# Shaping a nanobody against an FHA domain

The target is an FHA domain-containing protein from Planctomycetota, possibly just one domain of it.

Target sequence: MIRITLLENDREVPREFPADVVTVGRSSENALEIKESSISRLHCEIAFVGGKAMLINHAKTNGTLVNGKLVGEAMLKAGDEILIGRVKLRFDGASEGAVPPAVGKGGAGGSGTRKKALHRRRRD

Starting nanobody: QVQLVESGGGLVQAGGSLRLSCAASGFTSRGSLLYWYRQAPGKEREWVAAIFLLLGLKEYADSVKGRFTISRDNAKNTVYLQMNSLKPEDTAVYYCYVIQDGEYWGQGTQVTVSA

Structure prediction before any mutation:
Amino acid sequence: MIRITLLENDREVPREFPADVVTVGRSSENALEIKESSISRLHCEIAFVGGKAMLINHAKTNGTLVNGKLVGEAMLKAGDEILIGRVKLRFDGASEGAVPPAVGKGGAGGSGTRKKALHRRRRD
Amino acid sequence: QVQLVESGGGLVQAGGSLRLSCAASGFTSRGSLLYWYRQAPGKEREWVAAIFLLLGLKEYADSVKGRFTISRDNAKNTVYLQMNSLKPEDTAVYYCYVIQDGEYWGQGTQVTVSA
Repeated sequence: MIRITLLENDREVPREFPADVVTVGRSSENALEIKESSISRLHCEIAFVGGKAMLINHAKTNGTLVNGKLVGEAMLKAGDEILIGRVKLRFDGASEGAVPPAVGKGGAGGSGTRKKALHRRRRD
Repeated sequence: QVQLVESGGGLVQAGGSLRLSCAASGFTSRGSLLYWYRQAPGKEREWVAAIFLLLGLKEYADSVKGRFTISRDNAKNTVYLQMNSLKPEDTAVYYCYVIQDGEYWGQGTQVTVSA
């Protein structure tokens, strides 16, 4: 369970992701889709593994700031602020029991295969 | 086009060792987190280990801490999983996984540990 709050116009929109890994970006393929022109289609990745939360920047132009510092990779703590383009997020924490990333039958051909959708998977 | 190819699986007796390799190509990002997952018959996949490809920081699942070591060879763009003191419960298909411009899985390599 990865918990992220979108901070927008003095509103807080908390989101929860029962996943080890959350992708964030403008594309509908991301687990956290944010329709904002100042962020990349795939902007960053947030992972909770080994009891640690980690952020990887994937943006090529605007970058990712954690607590005001531009990062390529960073460890996250609860309360950390993440700035991607004009969008501010807060990392609220993570806990164990997340669902691993899905493996598609057609995507297992002996090489890496891009999945069509990066939306976070939810159990129904 | 990202490609991941696992190798090094096989049959080994309990207490033995194997080294898995994940050969990676087609990366477009400078940084990435490379993950090892495994899936035993009739079970869900579980996370095993991860390495920051740029910083070299490493994390392990509790069930493998002290027995497994993740490492990389930057010259060959290959990540390794050294598995020591293997137990029958380590029997699984092992996959490497990364995110670049999308999510990518390798095809997997079978590890079988006999009692």

Every structure and binding outcome here comes from computation, not measurement. Numbering is sequential along each chain rather than by an antibody scheme.

The nanobody sits against the target's strands. Its Tyr35 rests on target Val21, Ala47 and Val49, CDR2 meets target Lys52, Met54 and Glu73, and CDR3 reaches target Thr23 and Leu42. Framework residues Tyr37, Arg45 and Trp105 gather around the target loop from Pro100 to Val103.

Mutations are always in the nanobody. Each mutant is built on and compared with the running best, initially the starting design.

## 1. What does valine in place of Ile99 do?

Ile99, in CDR3, lies against target Thr23, Leu42 and Glu45. The mutation is predicted to boost binding and is carried forward. Valine keeps those neighbors and adds target His58, while nanobody Glu103 meets target Thr23. The shorter branched side chain may let the loop settle more snugly.

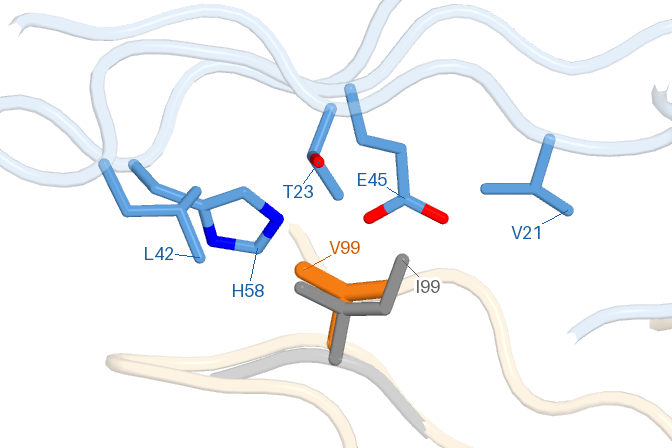
Valine in place of Ile99 near target Thr23, Leu42, Glu45 and His58, with the old side chain gray, the new one orange and target residues blue. These views use one predicted model apiece and draw its polar contacts as dashes; a bond that most other predictions lack is treated as absent in the text.

## 2. What about tyrosine in place of Leu33, lysine in place of Leu54 and glutamine in place of Glu59?

Leu33 touches target Ile56, Leu54 packs and backbone-bonds with target Glu73, and Glu59 forms a salt bridge with target Lys52. This mutant is a much poorer predicted binder and is dropped.

Tyr33 spreads across target Ala47, Val49, Met54 and Ile56, and Lys54 pairs with Glu73's charge. However, the pose shifts, losing position 54's backbone bond, the Lys52 salt bridge and nanobody Tyr37's hydrogen bond to target Asp20. These losses may outweigh the gains, though no single mutation can be blamed.

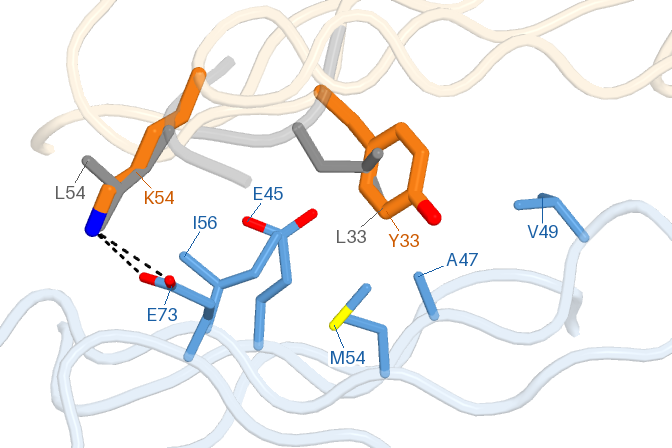
Tyrosine in place of Leu33 and lysine in place of Leu54, with target Ala47, Val49, Met54, Ile56 and Glu73.

## 3. How do serine in place of Gly31, methionine in place of Leu53 and tyrosine in place of Gln100 fare?

Gly31 only grazes the target around Ile56, Leu53 at Glu73, and Gln100 at Leu42 and His58. The combination is expected to enhance affinity and becomes the running best.

Ser31 and Tyr100 remain peripheral, but Met53 makes a backbone hydrogen bond to target Glu73, and nanobody Leu54 gains target Gly72. Better seating of CDR2 could explain the gain, although its Phe52 loses some packing and the credit is shared.

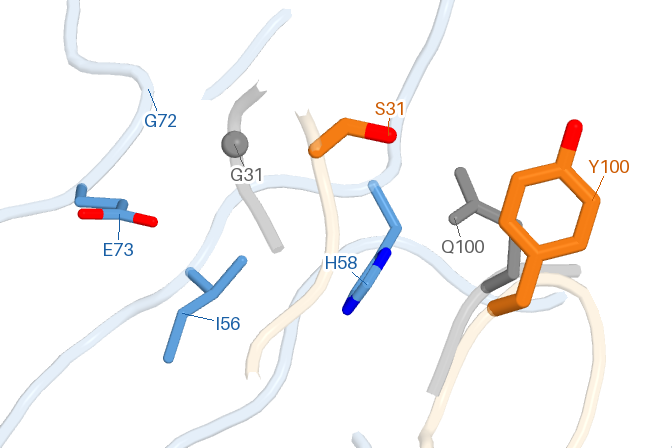
Serine in place of Gly31 and tyrosine in place of Gln100, with target Ile56, His58, Gly72 and Glu73.

## 4. What follows from proline in place of Ser31, lysine in place of Tyr97 and lysine in place of Gly102?

Tyr97 rests on target Val21 and Pro101, while Ser31 skims target Ile56 and Asn57, and Gly102 skims Leu42. The set is predicted to diminish binding sharply and is discarded.

The new side chains make little or no contact, the pose moves, and nanobody Tyr37 and Arg45 lose target Pro100. Removing a ring that supports the target's proline loop is one plausible cause.

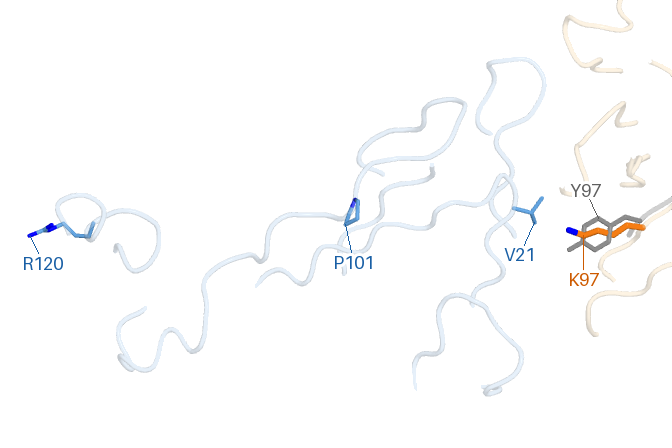
Lysine in place of Tyr97, with target Val21 and Pro101.

## 5. What about lysine in place of Tyr35, phenylalanine in place of Leu54 and proline in place of Gly102?

Tyr35 covers target Val21, Ala47 and Val49 and hydrogen-bonds to Glu45. Leu54 meets target Gly72 and Glu73, and Gly102 brushes Leu42. Predicted binding falls steeply, so the running best stays. No reliable pose emerges to read contacts from. A charged chain may suit Tyr35's largely nonpolar patch badly, but the other mutations could contribute.

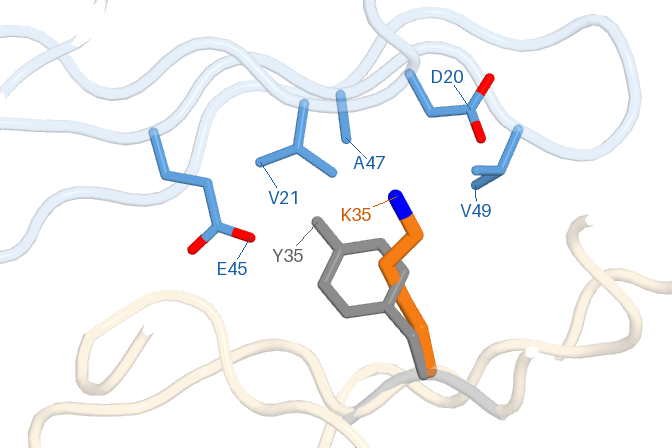
Lysine in place of Tyr35, laid onto the earlier design's pose, with target Val21, Glu45, Ala47 and Val49.

## 6. What does serine in place of Tyr100 do?

Tyr100 makes only glancing contact with target Leu42 and His58. The mutation is predicted to be neutral and is not kept. Serine touches the same residues just as lightly, though the pose shifts, so the ring seems to contribute little.

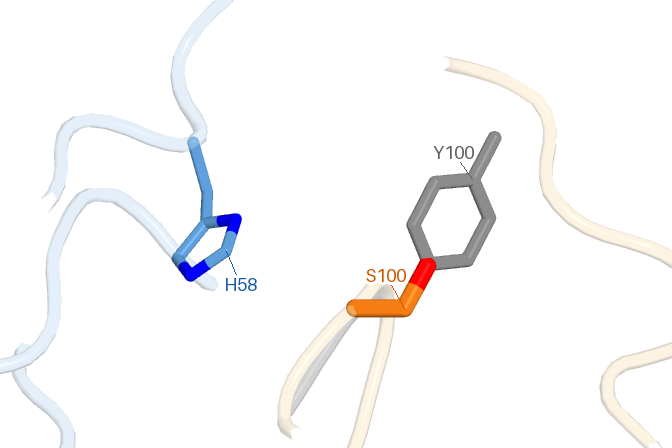
Serine in place of Tyr100, beside target His58.

## 7. And serine in place of Tyr35?

Tyr35 combines nonpolar packing with its hydrogen bond to target Glu45. This mutation is expected to reduce affinity greatly and is rejected. Serine holds no lasting contact, and the nanobody repositions. It retains a hydroxyl but is probably too short to reach Glu45 or cover the adjoining patch.

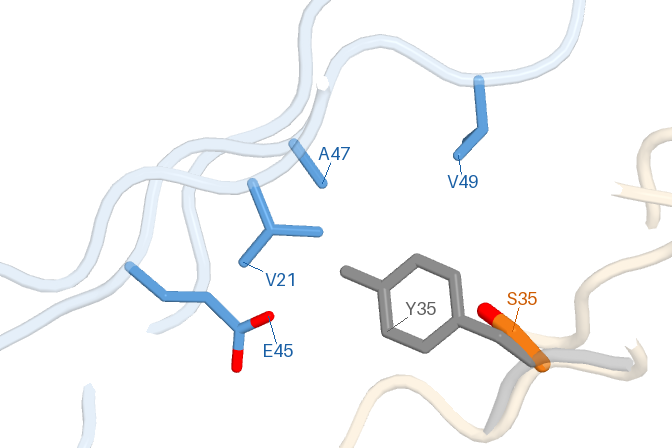
Serine in place of Tyr35, with target Val21, Glu45, Ala47 and Val49.

## 8. How does proline in place of Gly102 fare alone?

Gly102 just brushes target Leu42. The mutant is a poorer predicted binder and is set aside. Proline grazes target Glu29 instead, the pose changes, and nanobody Glu103 leaves target Thr23. Proline's restricted backbone may bend CDR3 unfavorably.

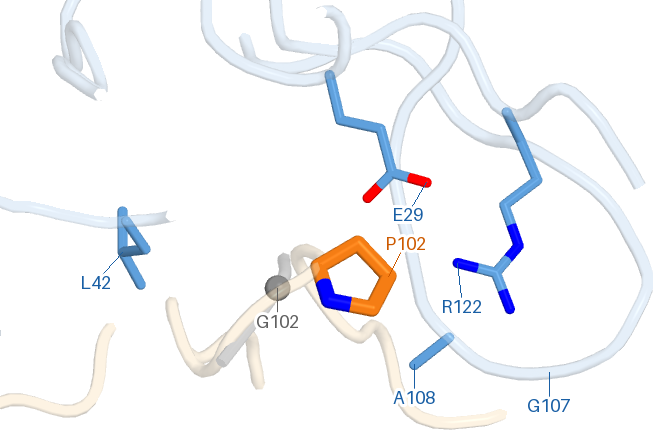
Proline in place of Gly102, with target Glu29 and Leu42.

## 9. What about proline in place of Tyr100?

Tyr100 sits loosely beside target Leu42 and His58. The mutation is predicted to be strongly deleterious and is dropped. The model finds no dependable pose. Since serine is tolerated here, the likely problem is proline's backbone constraint rather than the missing aromatic ring.

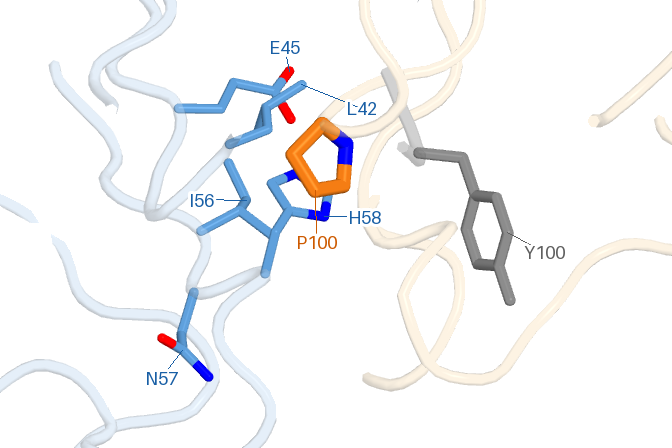
Proline in place of Tyr100, laid onto the earlier design's pose, with target Leu42 and His58.

## 10. What comes of arginine in place of Val99 and phenylalanine in place of Asp101?

Val99 nestles among target Thr23, Leu42, Glu45 and His58, while Asp101 hardly meets Leu42. The pair is expected to reduce affinity severely and is not adopted. The placement is too uncertain to assign contacts. Arginine may overfill valine's space despite the nearby glutamate, but phenylalanine's part is unknown.

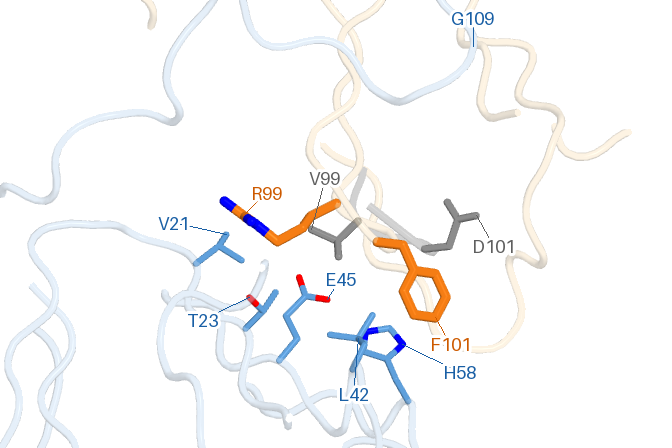
Arginine in place of Val99 and phenylalanine in place of Asp101, with target Thr23, Leu42, Glu45 and His58.

## 11. What about tyrosine in place of Val99, valine in place of Glu103 and glutamate in place of Tyr104?

Val99 occupies the site by target Leu42, Glu103 touches target Thr23 and backbone-bonds to Arg120, and Tyr104 rests on target Gly109. The result is a far poorer predicted binder, leaving the running best unchanged.

Tyr99 reaches target Val21 but loses Leu42, Val103 has no stable partner, and Glu104 forms a salt bridge with target Arg120. The pose shifts, and nanobody Tyr37 loses target Asp20 and Pro100. Bulk at position 99 is again a suspect, though not isolated.

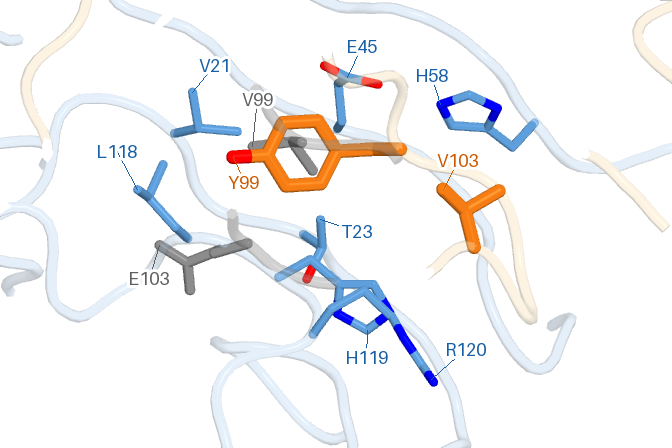
Tyrosine in place of Val99 and valine in place of Glu103, with target Val21, Thr23, Glu45, His58 and Arg120.

## 12. How do lysine in place of Tyr97 and methionine in place of Gly102 fare?

Tyr97 spans target Val21 and Pro101, and Gly102 lightly touches Leu42. They are predicted to diminish binding greatly and are discarded.

Lys97 only skims target Val21, and Met102 skims Glu29 and Leu42. As in mutant 4, the pose moves and the framework loses contact with the target's prolines. The shared Lys97 is the likeliest cause, although both mutants also replace Gly102.

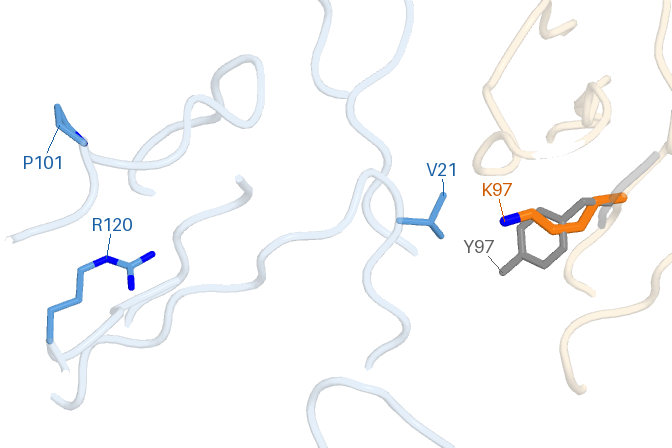
Lysine in place of Tyr97, with target Val21 and Pro101.

## 13. What do glycine in place of Arg30 and alanine in place of Leu33 do?

In CDR1, Arg30 has no consistent target partner, and Leu33 leans on target Ile56. The pair is predicted to boost binding substantially and is carried forward.

Gly30 remains out of contact, and Ala33 still touches Ile56. In the shifted pose, nanobody Phe52 gains target Ile56 and Leu57 gains target Met54, while Tyr35 leaves target Val49. Trimming CDR1 may ease the fit, but the same gains occur in mutant 8, so contacts do not fully explain the result.

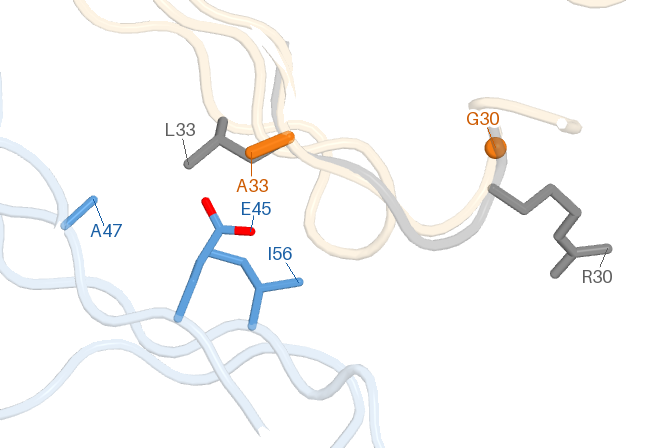
Alanine in place of Leu33 and glycine in place of Arg30, with target Glu45, Ala47 and Ile56.

## 14. What about phenylalanine in place of Tyr97?

Tyr97 lies on target Val21 and Pro101. Expected affinity is essentially unchanged, and tyrosine stays. Phenylalanine keeps the same partners, suggesting that the ring does the work and the hydroxyl is dispensable.

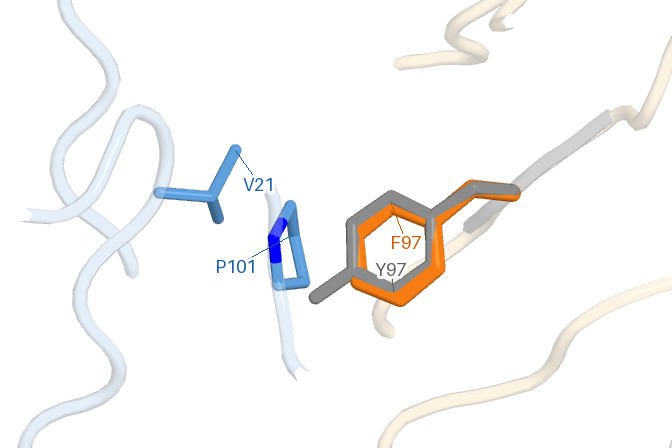
Phenylalanine in place of Tyr97, with target Val21 and Pro101.

## 15. What follows from proline in place of Leu54 and leucine in place of Gly102?

Leu54 contacts target Gly72 and backbone-bonds to Glu73, while Gly102 grazes target Leu42 and Arg114. The combination is predicted to be deleterious and is dropped.

Leu102 reaches target Glu29. Pro54 still touches Glu73, but it and nanobody Leu55 both lose their backbone bonds there. Proline has no amide hydrogen to donate, which may explain the decline, though leucine could contribute.

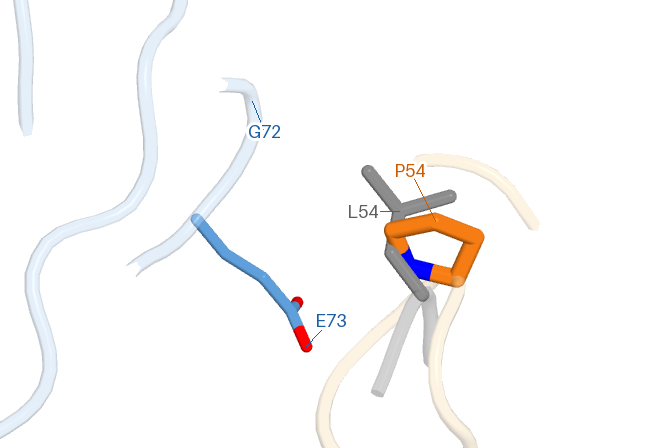
Proline in place of Leu54, with target Gly72 and Glu73.

## 16. What does valine in place of Glu103 do alone?

Glu103 rests against target Thr23. Predicted binding stays about level, and the mutation is not kept. Valine only brushes target Thr23, Ala108 and Gly109, and nanobody Tyr104 leaves target Gly112, so these edge contacts seem to matter little.

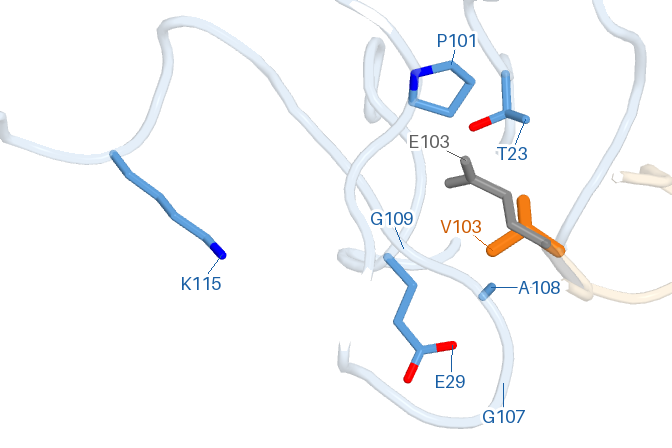
Valine in place of Glu103, with target Thr23, Ala108 and Gly109.

## 17. What about tyrosine in place of Gly102?

Gly102 lies at the fringe of target Leu42 and Arg114. The mutation is predicted to be neutral, and glycine remains. Tyrosine settles against target Glu29, while nanobody Tyr104 loses target Gly112. There is apparently room for bulk here, which supports a backbone explanation for proline's effect.

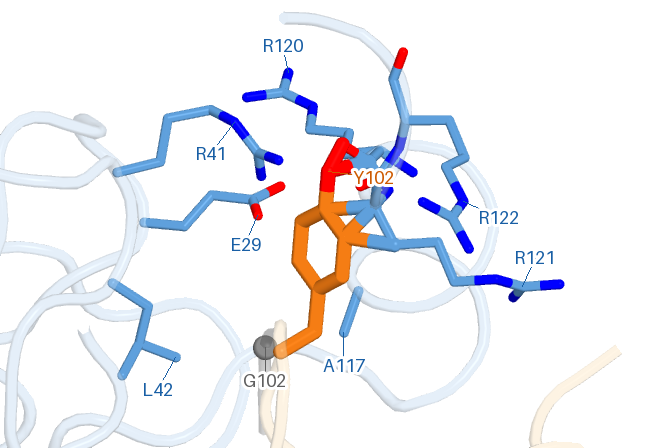
Tyrosine in place of Gly102, with target Glu29 and Leu42.

## Which design comes out best?

Mutant 13 is the overall best, a far better predicted binder than the start, with a confidently modelled interface. It carries Gly30, Ser31, Ala33, Met53, Val99 and Tyr100.

Final sequence: QVQLVESGGGLVQAGGSLRLSCAASGFTSGSSALYWYRQAPGKEREWVAAIFMLLGLKEYADSVKGRFTISRDNAKNTVYLQMNSLKPEDTAVYYCYVVYDGEYWGQGTQVTVSA

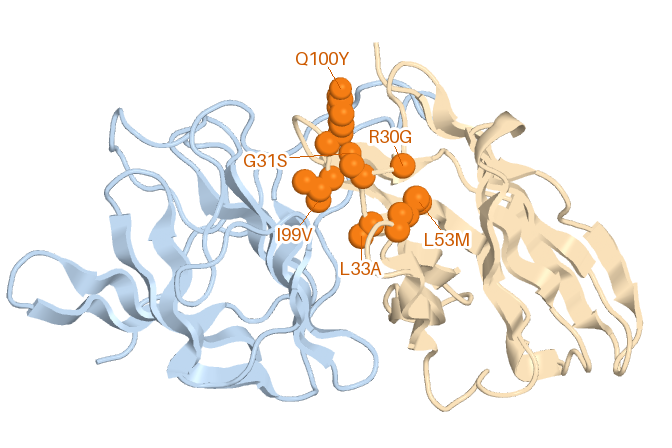
The final complex, with the target pale blue, the nanobody pale orange and side chains that differ from the start as orange spheres.

## What does this target want from a binder?

The predictions favor tyrosine at nanobody position 35, covering target Val21 and Ala47 and bonding to Glu45. They favor an aromatic ring at 97 against target Val21 and Pro101, and compact valine at 99 beside target Thr23, Leu42 and His58. Small residues at 30 and 33 help as a pair.

The favored pose also keeps backbone bonds from nanobody residues 53 to 55 to target Glu73, nonpolar CDR2 packing on target Met54 and Ile56, and the salt bridge from Glu59 to target Lys52. Framework Tyr37, Arg45 and Trp105 hold the target's proline loop.

Positions 100, 102 and 103 tolerate some variation, but the predictions argue against proline at 100 or 102 and serine at 35. On evidence from combined mutations only, they also disfavor lysine at 35 or 97, proline at 54 and bulky side chains at 99.